The target was the ATP-dependent protease subunit HslV from Bradyrhizobium sp.

Target sequence: MHATSHEPAVWHGTTILTVRKGGRVVIGGDGQVSIGQTVIKSNARKVRKLGKGDVIGGFAGATADAFTLFERLESKLEQYPGQLTRAAVELAKDWRTDRYLRRLEAMMIVADKEVSLVLTGTGDVLEPEAGVMAIGSGGNYALAAARALIDTDKDAESIVRRSLDIAADICVYTNRNITIEALAAE

Starting minibinder sequence: QDLFSDEELKEILESFIKRFLKYYPYYEKYKNGEFDEEDEEDVGGLEQYEYYKEIIEFLYENYLKDLESEEGKKIRERAKKFMEKYFNQ

A model of the two together, with the target as the first chain:
Amino acid sequence: MHATSHEPAVWHGTTILTVRKGGRVVIGGDGQVSIGQTVIKSNARKVRKLGKGDVIGGFAGATADAFTLFERLESKLEQYPGQLTRAAVELAKDWRTDRYLRRLEAMMIVADKEVSLVLTGTGDVLEPEAGVMAIGSGGNYALAAARALIDTDKDAESIVRRSLDIAADICVYTNRNITIEALAAE
Amino acid sequence: QDLFSDEELKEILESFIKRFLKYYPYYEKYKNGEFDEEDEEDVGGLEQYEYYKEIIEFLYENYLKDLESEEGKKIRERAKKFMEKYFNQ
């Protein structure tokens, strides 16, 4: 099949960046959702607080998939209070083995006061180096910008906002309708 | 405060309904004694039906049934009618 508009359109579910610096952890995301070359939403909220306010998370993908994964994570956090890594590992096991979840080709970033993690549909649980990680269509652009800024005097939120602004200049799937969530960090 | 807004909940519900309806024919074959080995090879069909039935029920009970806005009431009624049509068999 040629790459025509008839093919299953690729969701471009936004750009998400996390930065942990200076006693803060911040996750930011833009608001754009696109299917193929068509923007279908400009104000999507892909970054949220979880775990009764003790966890922040960002998801790149369809809103229904975000519901499923964040709800599963909330359930694990209730079982393992204060244990984000344990909850994430248990979610990743379900994600890899559950017939429904394993079909989700998505990634998410979650963070609490102690740890930041990236979860993938292949069951990976990854801890970012240097406190910076990004996912989504503009993720590599945001990551590169944040890596360049991490050693400056900018705080975590300023780095997230500037890096996502740069990604919006480069990535046609990233806009400037930014949502931010933050926590005090250790 | 709210993990998902009313508009997001509507989007979630409609996506789950669409996915449920994709797999509903597998349940009909099974219920009618017409389940075959091709359906077993695609074990995901009946199992996916059961999952989306359960997640729609979960969504209704925990997020939709108490919605009070005008849009929220429409979402709740959409889900309630859908469940009445497909889940009481």

All structures and effects on binding described here were computed predictions, not measurements.

The first mutant combined p.Gln48Tyr and p.Tyr51Ile in the binder's second helix, where both original residues packed against Tyr100 of the target. The predicted effect on affinity was negligible, and the starting design was retained. The new Tyr48 lay against the target's Arg103, and Ile51 against its Arg99 and Tyr100. Elsewhere, binder Phe16 and Ile55 lost touch with target Phe67, while binder Phe4, Glu11 and Phe16 gained packing on target Phe70, Lys41 and Tyr100, respectively. These gains and losses may have cancelled out.

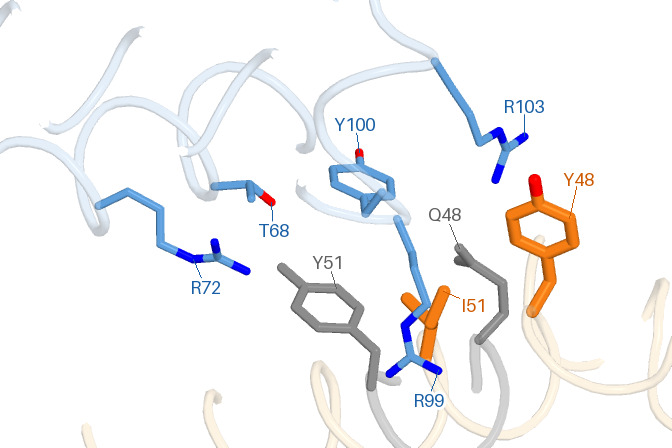
The p.Gln48Tyr and p.Tyr51Ile substitutions near target Arg99, Tyr100 and Arg103, with old side chains in gray, new ones in orange and target residues in blue. Dashes in these pictures mark polar contacts in a single prediction; the text counts only contacts that most of the models share.

The next mutant paired p.Ser15Ile in the first helix with p.Ile55Val in the second. Ser15 had only grazed the target's Ala64, whereas Ile55 had packed against its Phe67. With these substitutions, the complex was predicted to form less readily, and neither was kept. Ile15 did pack on Ala64, but Val55, shorter than isoleucine by one carbon, made no lasting contact with the target. The lost packing on Phe67 was a plausible cause, although the two changes were not tested separately.

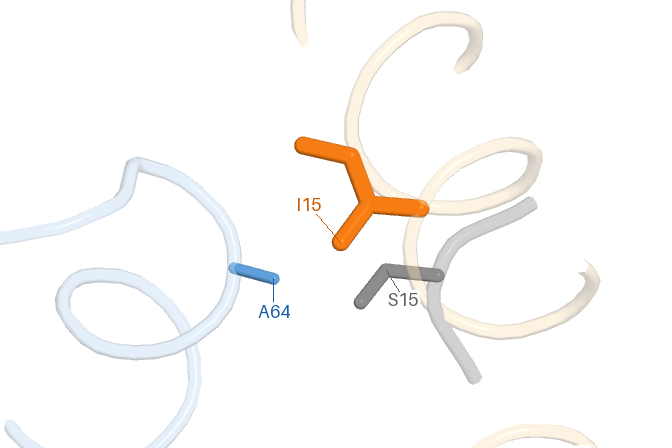
The p.Ser15Ile substitution beside target Ala64.

The substitution p.Glu47Leu replaced a second-helix glutamate that both packed against the target's Arg99 and formed a salt bridge with it. This mutant was predicted to perform on par with the starting design, which stayed in place. Leucine gave up the salt bridge but preserved the packing, and a backbone hydrogen bond to target Tyr100 appeared. The charge therefore seemed dispensable, at least when other contacts could make up for it.

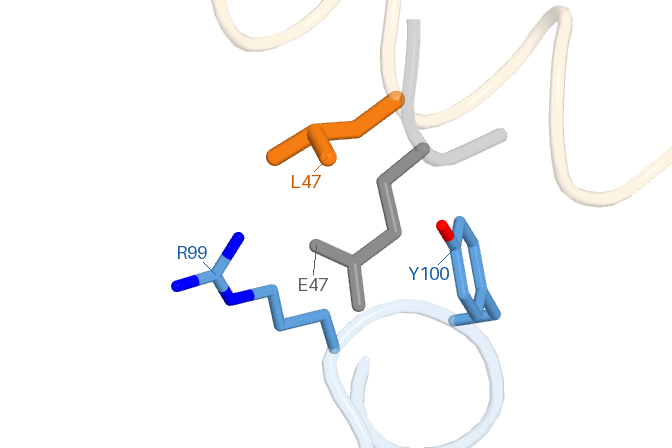
The p.Glu47Leu substitution with target Arg99 and Tyr100.

Another mutant carried p.Phe4Asp and p.Val43Ala. Phe4, in the binder's N-terminal loop, had rested against the target's Arg48 and Phe67, while Val43, in the second helix, had no persistent contact. The mutant's predicted hold on the target was far looser than that of the starting design, and it was discarded. No reliable bound arrangement emerged, so new contacts could not be assigned. Exchanging an aromatic ring for a small, charged group beside Phe67 probably cost hydrophobic packing, though a contribution from Ala43 could not be excluded.

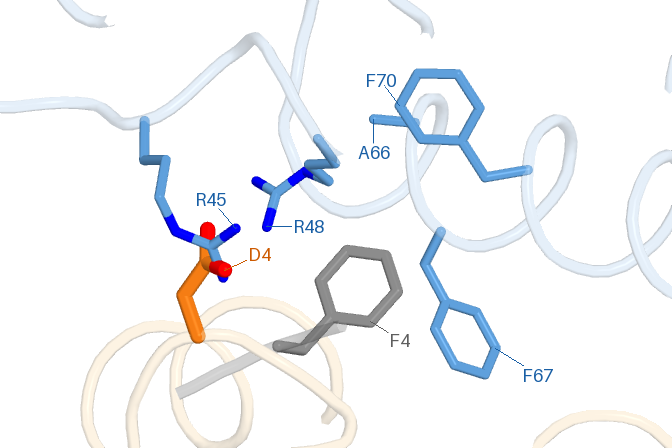
The p.Phe4Asp substitution, with the mutant laid onto the earlier design's pose, near target Arg45, Arg48, Phe67 and Phe70.

The substitution p.Phe4Leu was then combined with p.Ile12Ser. Binder Phe4 had touched target Arg48 and Phe67, and Ile12, in the first helix, had packed on target Thr63 and Phe67. The expected effect on affinity was strongly detrimental, and the pair was dropped. Again the binder could not be placed with confidence. Leucine is hydrophobic but lacks a flat ring, and serine is small and polar, so together they may have stripped too much nonpolar surface from around Phe67.

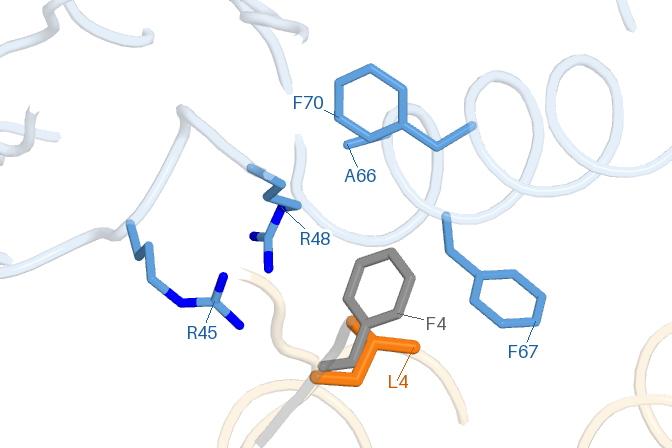
The p.Phe4Leu substitution, with the mutant laid onto the earlier design's pose, near target Arg48, Ala66, Phe67 and Phe70.

The single substitution p.Tyr52Leu altered a second-helix residue that had made no consistent contact with the target. The resulting complex was predicted to form more readily, and this mutant became the best design so far. Leu52 packed against the target's Tyr100. A compact, branched aliphatic side chain apparently fitted against that ring in a way the longer tyrosine had not.

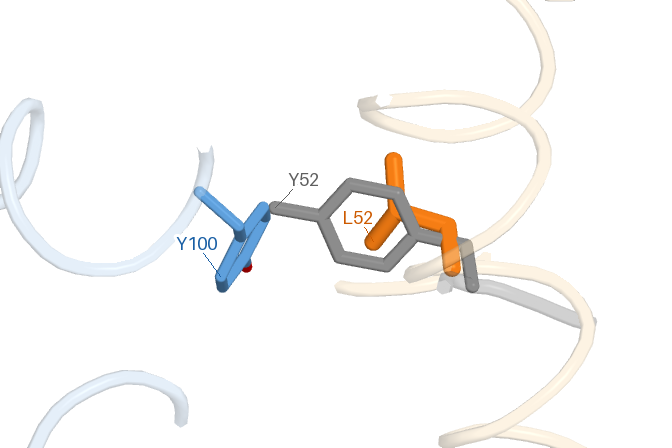
The p.Tyr52Leu substitution beside target Tyr100.

On this new background, p.Phe4His was introduced with p.Phe16Met. Phe4 had packed on the target's Arg48 and Phe67, and Phe16, in the first helix, on its Ala64 and Phe67. The mutant was predicted to perform far worse than the best design so far and was set aside. Its position on the target was too uncertain for contacts to be read. Histidine is smaller and more polar than phenylalanine, and methionine is more flexible, so either or both could have weakened the packing around Phe67.

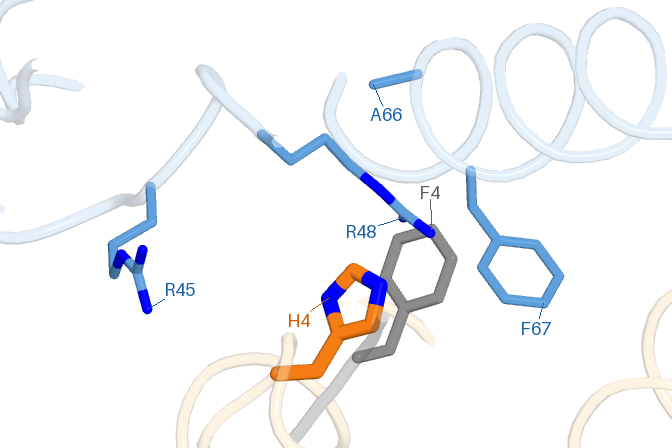
The p.Phe4His substitution near target Arg45, Arg48, Ala66 and Phe67.

The following mutant combined p.Ser15Gln in the first helix with p.Gly44Glu in the second. The original residues had only brushed the target, Ser15 at Ala64 and Gly44 at Arg103. Judged against the best design so far, the modelled hold was firmer, and both substitutions were carried forward alongside Leu52. Gln15 packed on Ala64 and hydrogen-bonded to the backbone of target Thr63 and Ala64. Glu44 formed a salt bridge with Arg103, which lost a backbone hydrogen bond with binder Val43. Longer polar side chains seemed to reach partners that serine and glycine could not, but the share due to each remained unknown.

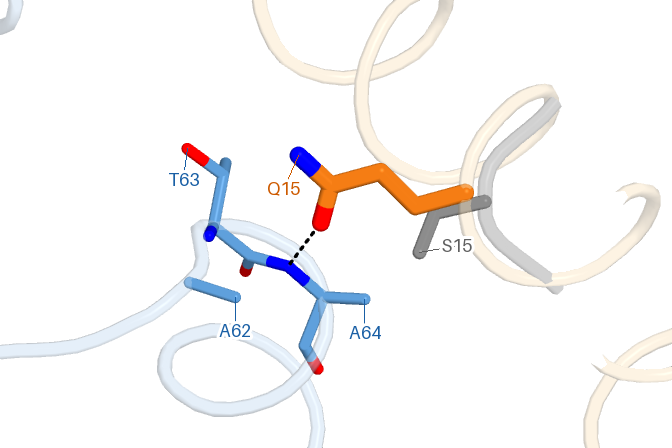
The p.Ser15Gln substitution with target Ala62, Thr63 and Ala64.

Next came p.Leu3Pro and p.Arg19Tyr. Leu3, in the N-terminal loop, had made backbone hydrogen bonds to the target's Arg45 and Arg48 and packed on its Arg48 and Leu50. Arg19, in the first helix, had formed a salt bridge with target Asp65 and a hydrogen bond with target Tyr100. The predicted effect on affinity was severely detrimental, and neither substitution was retained. The mutant had no dependable binding position. Proline restricts the backbone and lacks an amide hydrogen, while tyrosine cannot supply a positive charge to Asp65, so either might have undone an attachment point.

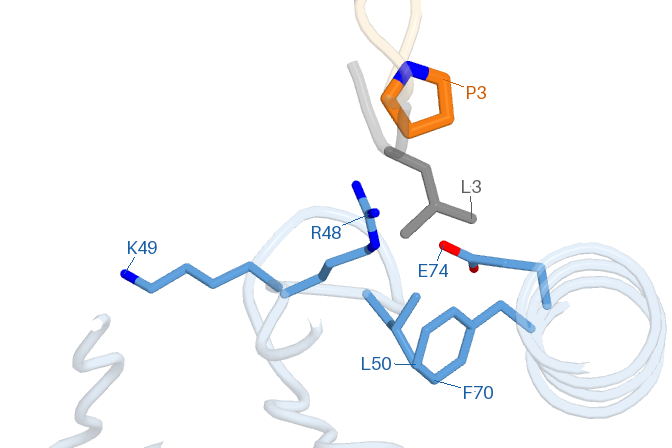
The p.Leu3Pro substitution near target Arg48, Lys49, Leu50 and Phe70.

The substitutions p.Gln48Ile and p.Asn62Lys both fell in the second helix. In the best design so far, Gln48 packed on the target's Arg103, and Asn62 had no stable partner on the target. With both changes, the complex was expected to form more readily, and they joined the substitutions already kept. Ile48 packed on target Tyr100 as well as Arg103, and Lys62 formed a salt bridge with target Glu71. Added nonpolar contact and a complementary charge were both plausible contributors, and this mutant could not distinguish between them.

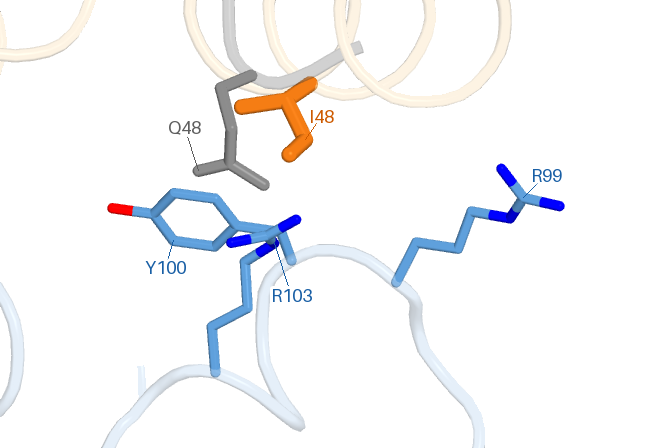
The p.Gln48Ile substitution among target Arg99, Tyr100 and Arg103.

A further mutant joined p.Phe4Tyr to p.Val43Gln. Binder Phe4 still lay against target Arg48 and Phe67, and Val43 had no regular contact. This mutant was predicted to perform worse than the best design so far and was not adopted. Tyr4 kept the same partners and Gln43 only skimmed target Arg99, but binder Ile12 lost its packing on target Ala64. The added hydroxyl may have nudged the first helix, although an effect of Gln43 was also possible.

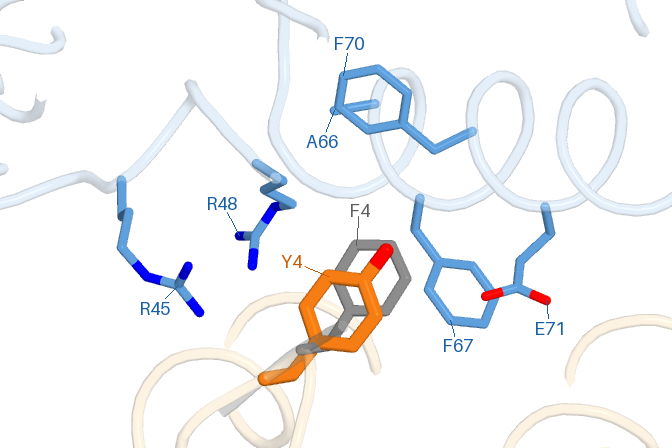
The p.Phe4Tyr substitution near target Arg48, Phe67, Phe70 and Glu71.

The substitution p.Phe16Leu was made alone, at the first-helix position that packed on the target's Ala64 and Phe67. Compared with the best design so far, the predicted hold was looser, so phenylalanine stayed. Leu16 still touched Ala64 but no longer reached Phe67. This suggested that hydrophobic character was insufficient without the size and shape needed to span both residues.

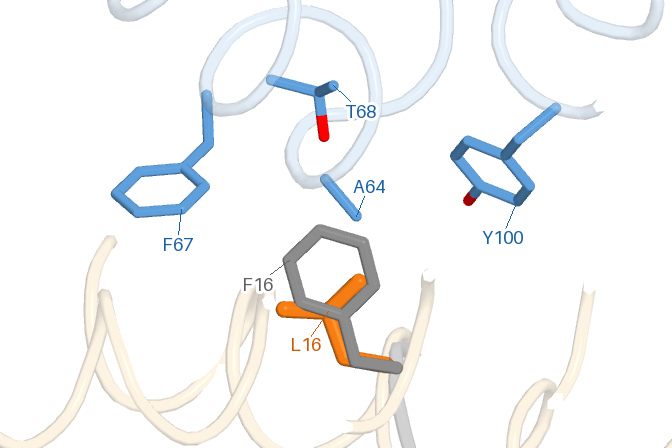
The p.Phe16Leu substitution with target Ala64, Phe67, Thr68 and Tyr100.

With p.Glu47Asp, the binder residue that packed on and paired with target Arg99 was shortened by one methylene group. The computed effect on affinity was strongly detrimental, and glutamate was retained. Asp47 preserved both the packing and the salt bridge, while binder Tyr51 lost a hydrogen bond to target Arg72. These contacts did not readily explain so large a decline. Since uncharged leucine had been tolerated earlier, aspartate's shorter reach or lower helix propensity may have mattered more than charge.

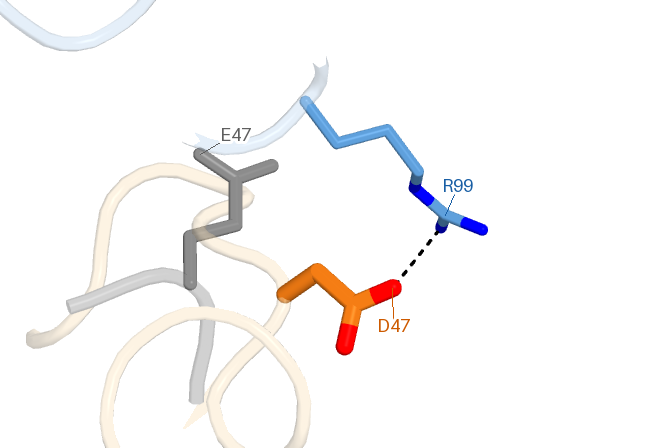
The p.Glu47Asp substitution beside target Arg99, with the old binder laid onto the new pose.

The substitution p.Phe16Trp enlarged the binder's ring that lay against target Ala64 and Phe67. The complex was predicted to form much less readily, and the mutant was rejected. Trp16 packed on Ala64 and target Tyr100 but no longer on Phe67. Binder Leu3 and Glu11 gained packing on target Phe70 and Lys41, respectively, hinting that the bulkier ring had shifted the binder. As with leucine, the decline accompanied a loss of contact with Phe67, so phenylalanine appeared to fit this site particularly well.

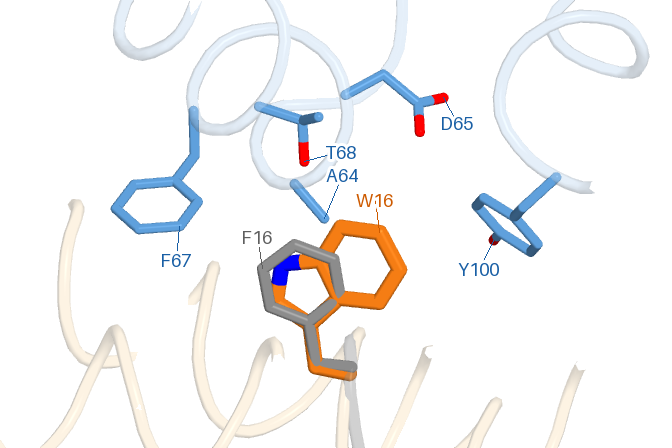
The p.Phe16Trp substitution with target Ala64, Asp65, Phe67 and Tyr100.

In the second helix, p.Leu52Tyr restored the original residue and was combined with p.Phe58Tyr. Leu52 had packed on the target's Tyr100, and Phe58 on its Phe67 and Glu71. The mutant was predicted to perform far worse than the best design so far and was not kept. Tyr58 retained its packing and added a hydrogen bond to Glu71, but Tyr52 made no sustained contact. Binder Ile48 also lost its packing on Tyr100, and binder Gln15 and Tyr51 lost hydrogen bonds to the target's Thr63 backbone and Arg72, respectively. Given the earlier benefit of Leu52, its removal probably explained part of the decline, leaving the effect of Tyr58 unresolved.

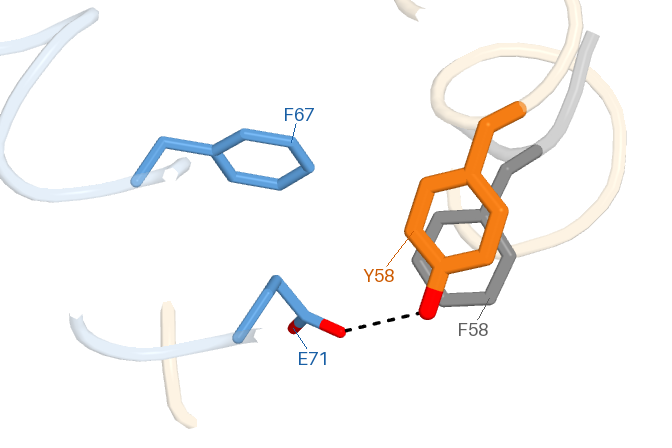
The p.Phe58Tyr substitution with target Phe67 and Glu71.

The best design overall carried p.Ser15Gln, p.Gly44Glu, p.Gln48Ile, p.Tyr52Leu and p.Asn62Lys. It was predicted to bind far better than the starting design, with a confidently modelled interface.

Final sequence: QDLFSDEELKEILEQFIKRFLKYYPYYEKYKNGEFDEEDEEDVEGLEIYEYLKEIIEFLYEKYLKDLESEEGKKIRERAKKFMEKYFNQ

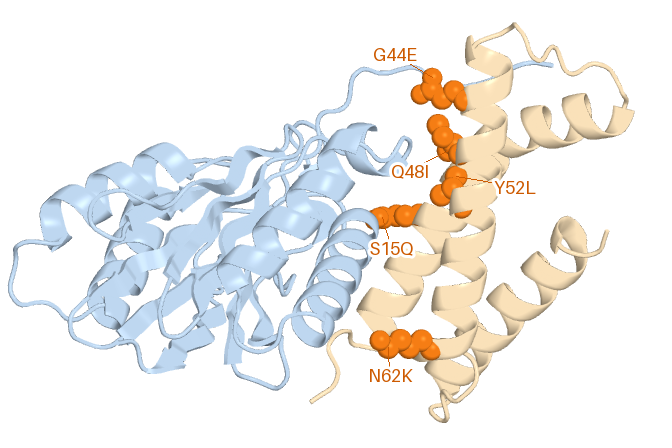
The whole final complex, with the target in pale blue, the binder in pale orange and side chains that differ from the start as orange spheres.

For this target, the predictions favored close hydrophobic packing around its Phe67, supplied by binder Phe4, Ile12, Phe16, Ile55, Phe58, Leu59 and Tyr63. Phenylalanine was preferred at position 16 over both leucine and tryptophan. Every mutant that replaced Phe4 also fared worse, though each carried a second substitution. At the target's Tyr100, the favored partners were the binder's aliphatic Leu52 and Ile48 together with Tyr51, and the benefit of Leu52 was the only one seen in isolation.

Around these patches, the favored design used long polar side chains. Binder Glu7 and Glu11 paired with target Lys41, Glu8 with Arg45 and Arg48, Glu44 with Arg103, and Glu47 with Arg99. Binder Arg19 and Lys62 met target Asp65 and Glu71, while Gln15 bonded to the backbone of target Thr63 and Ala64. The predictions argued against aspartate at binder position 47, tyrosine at 52, and smaller or more polar residues facing the target's Phe67. They also discouraged combining proline at binder position 3 with the loss of Arg19.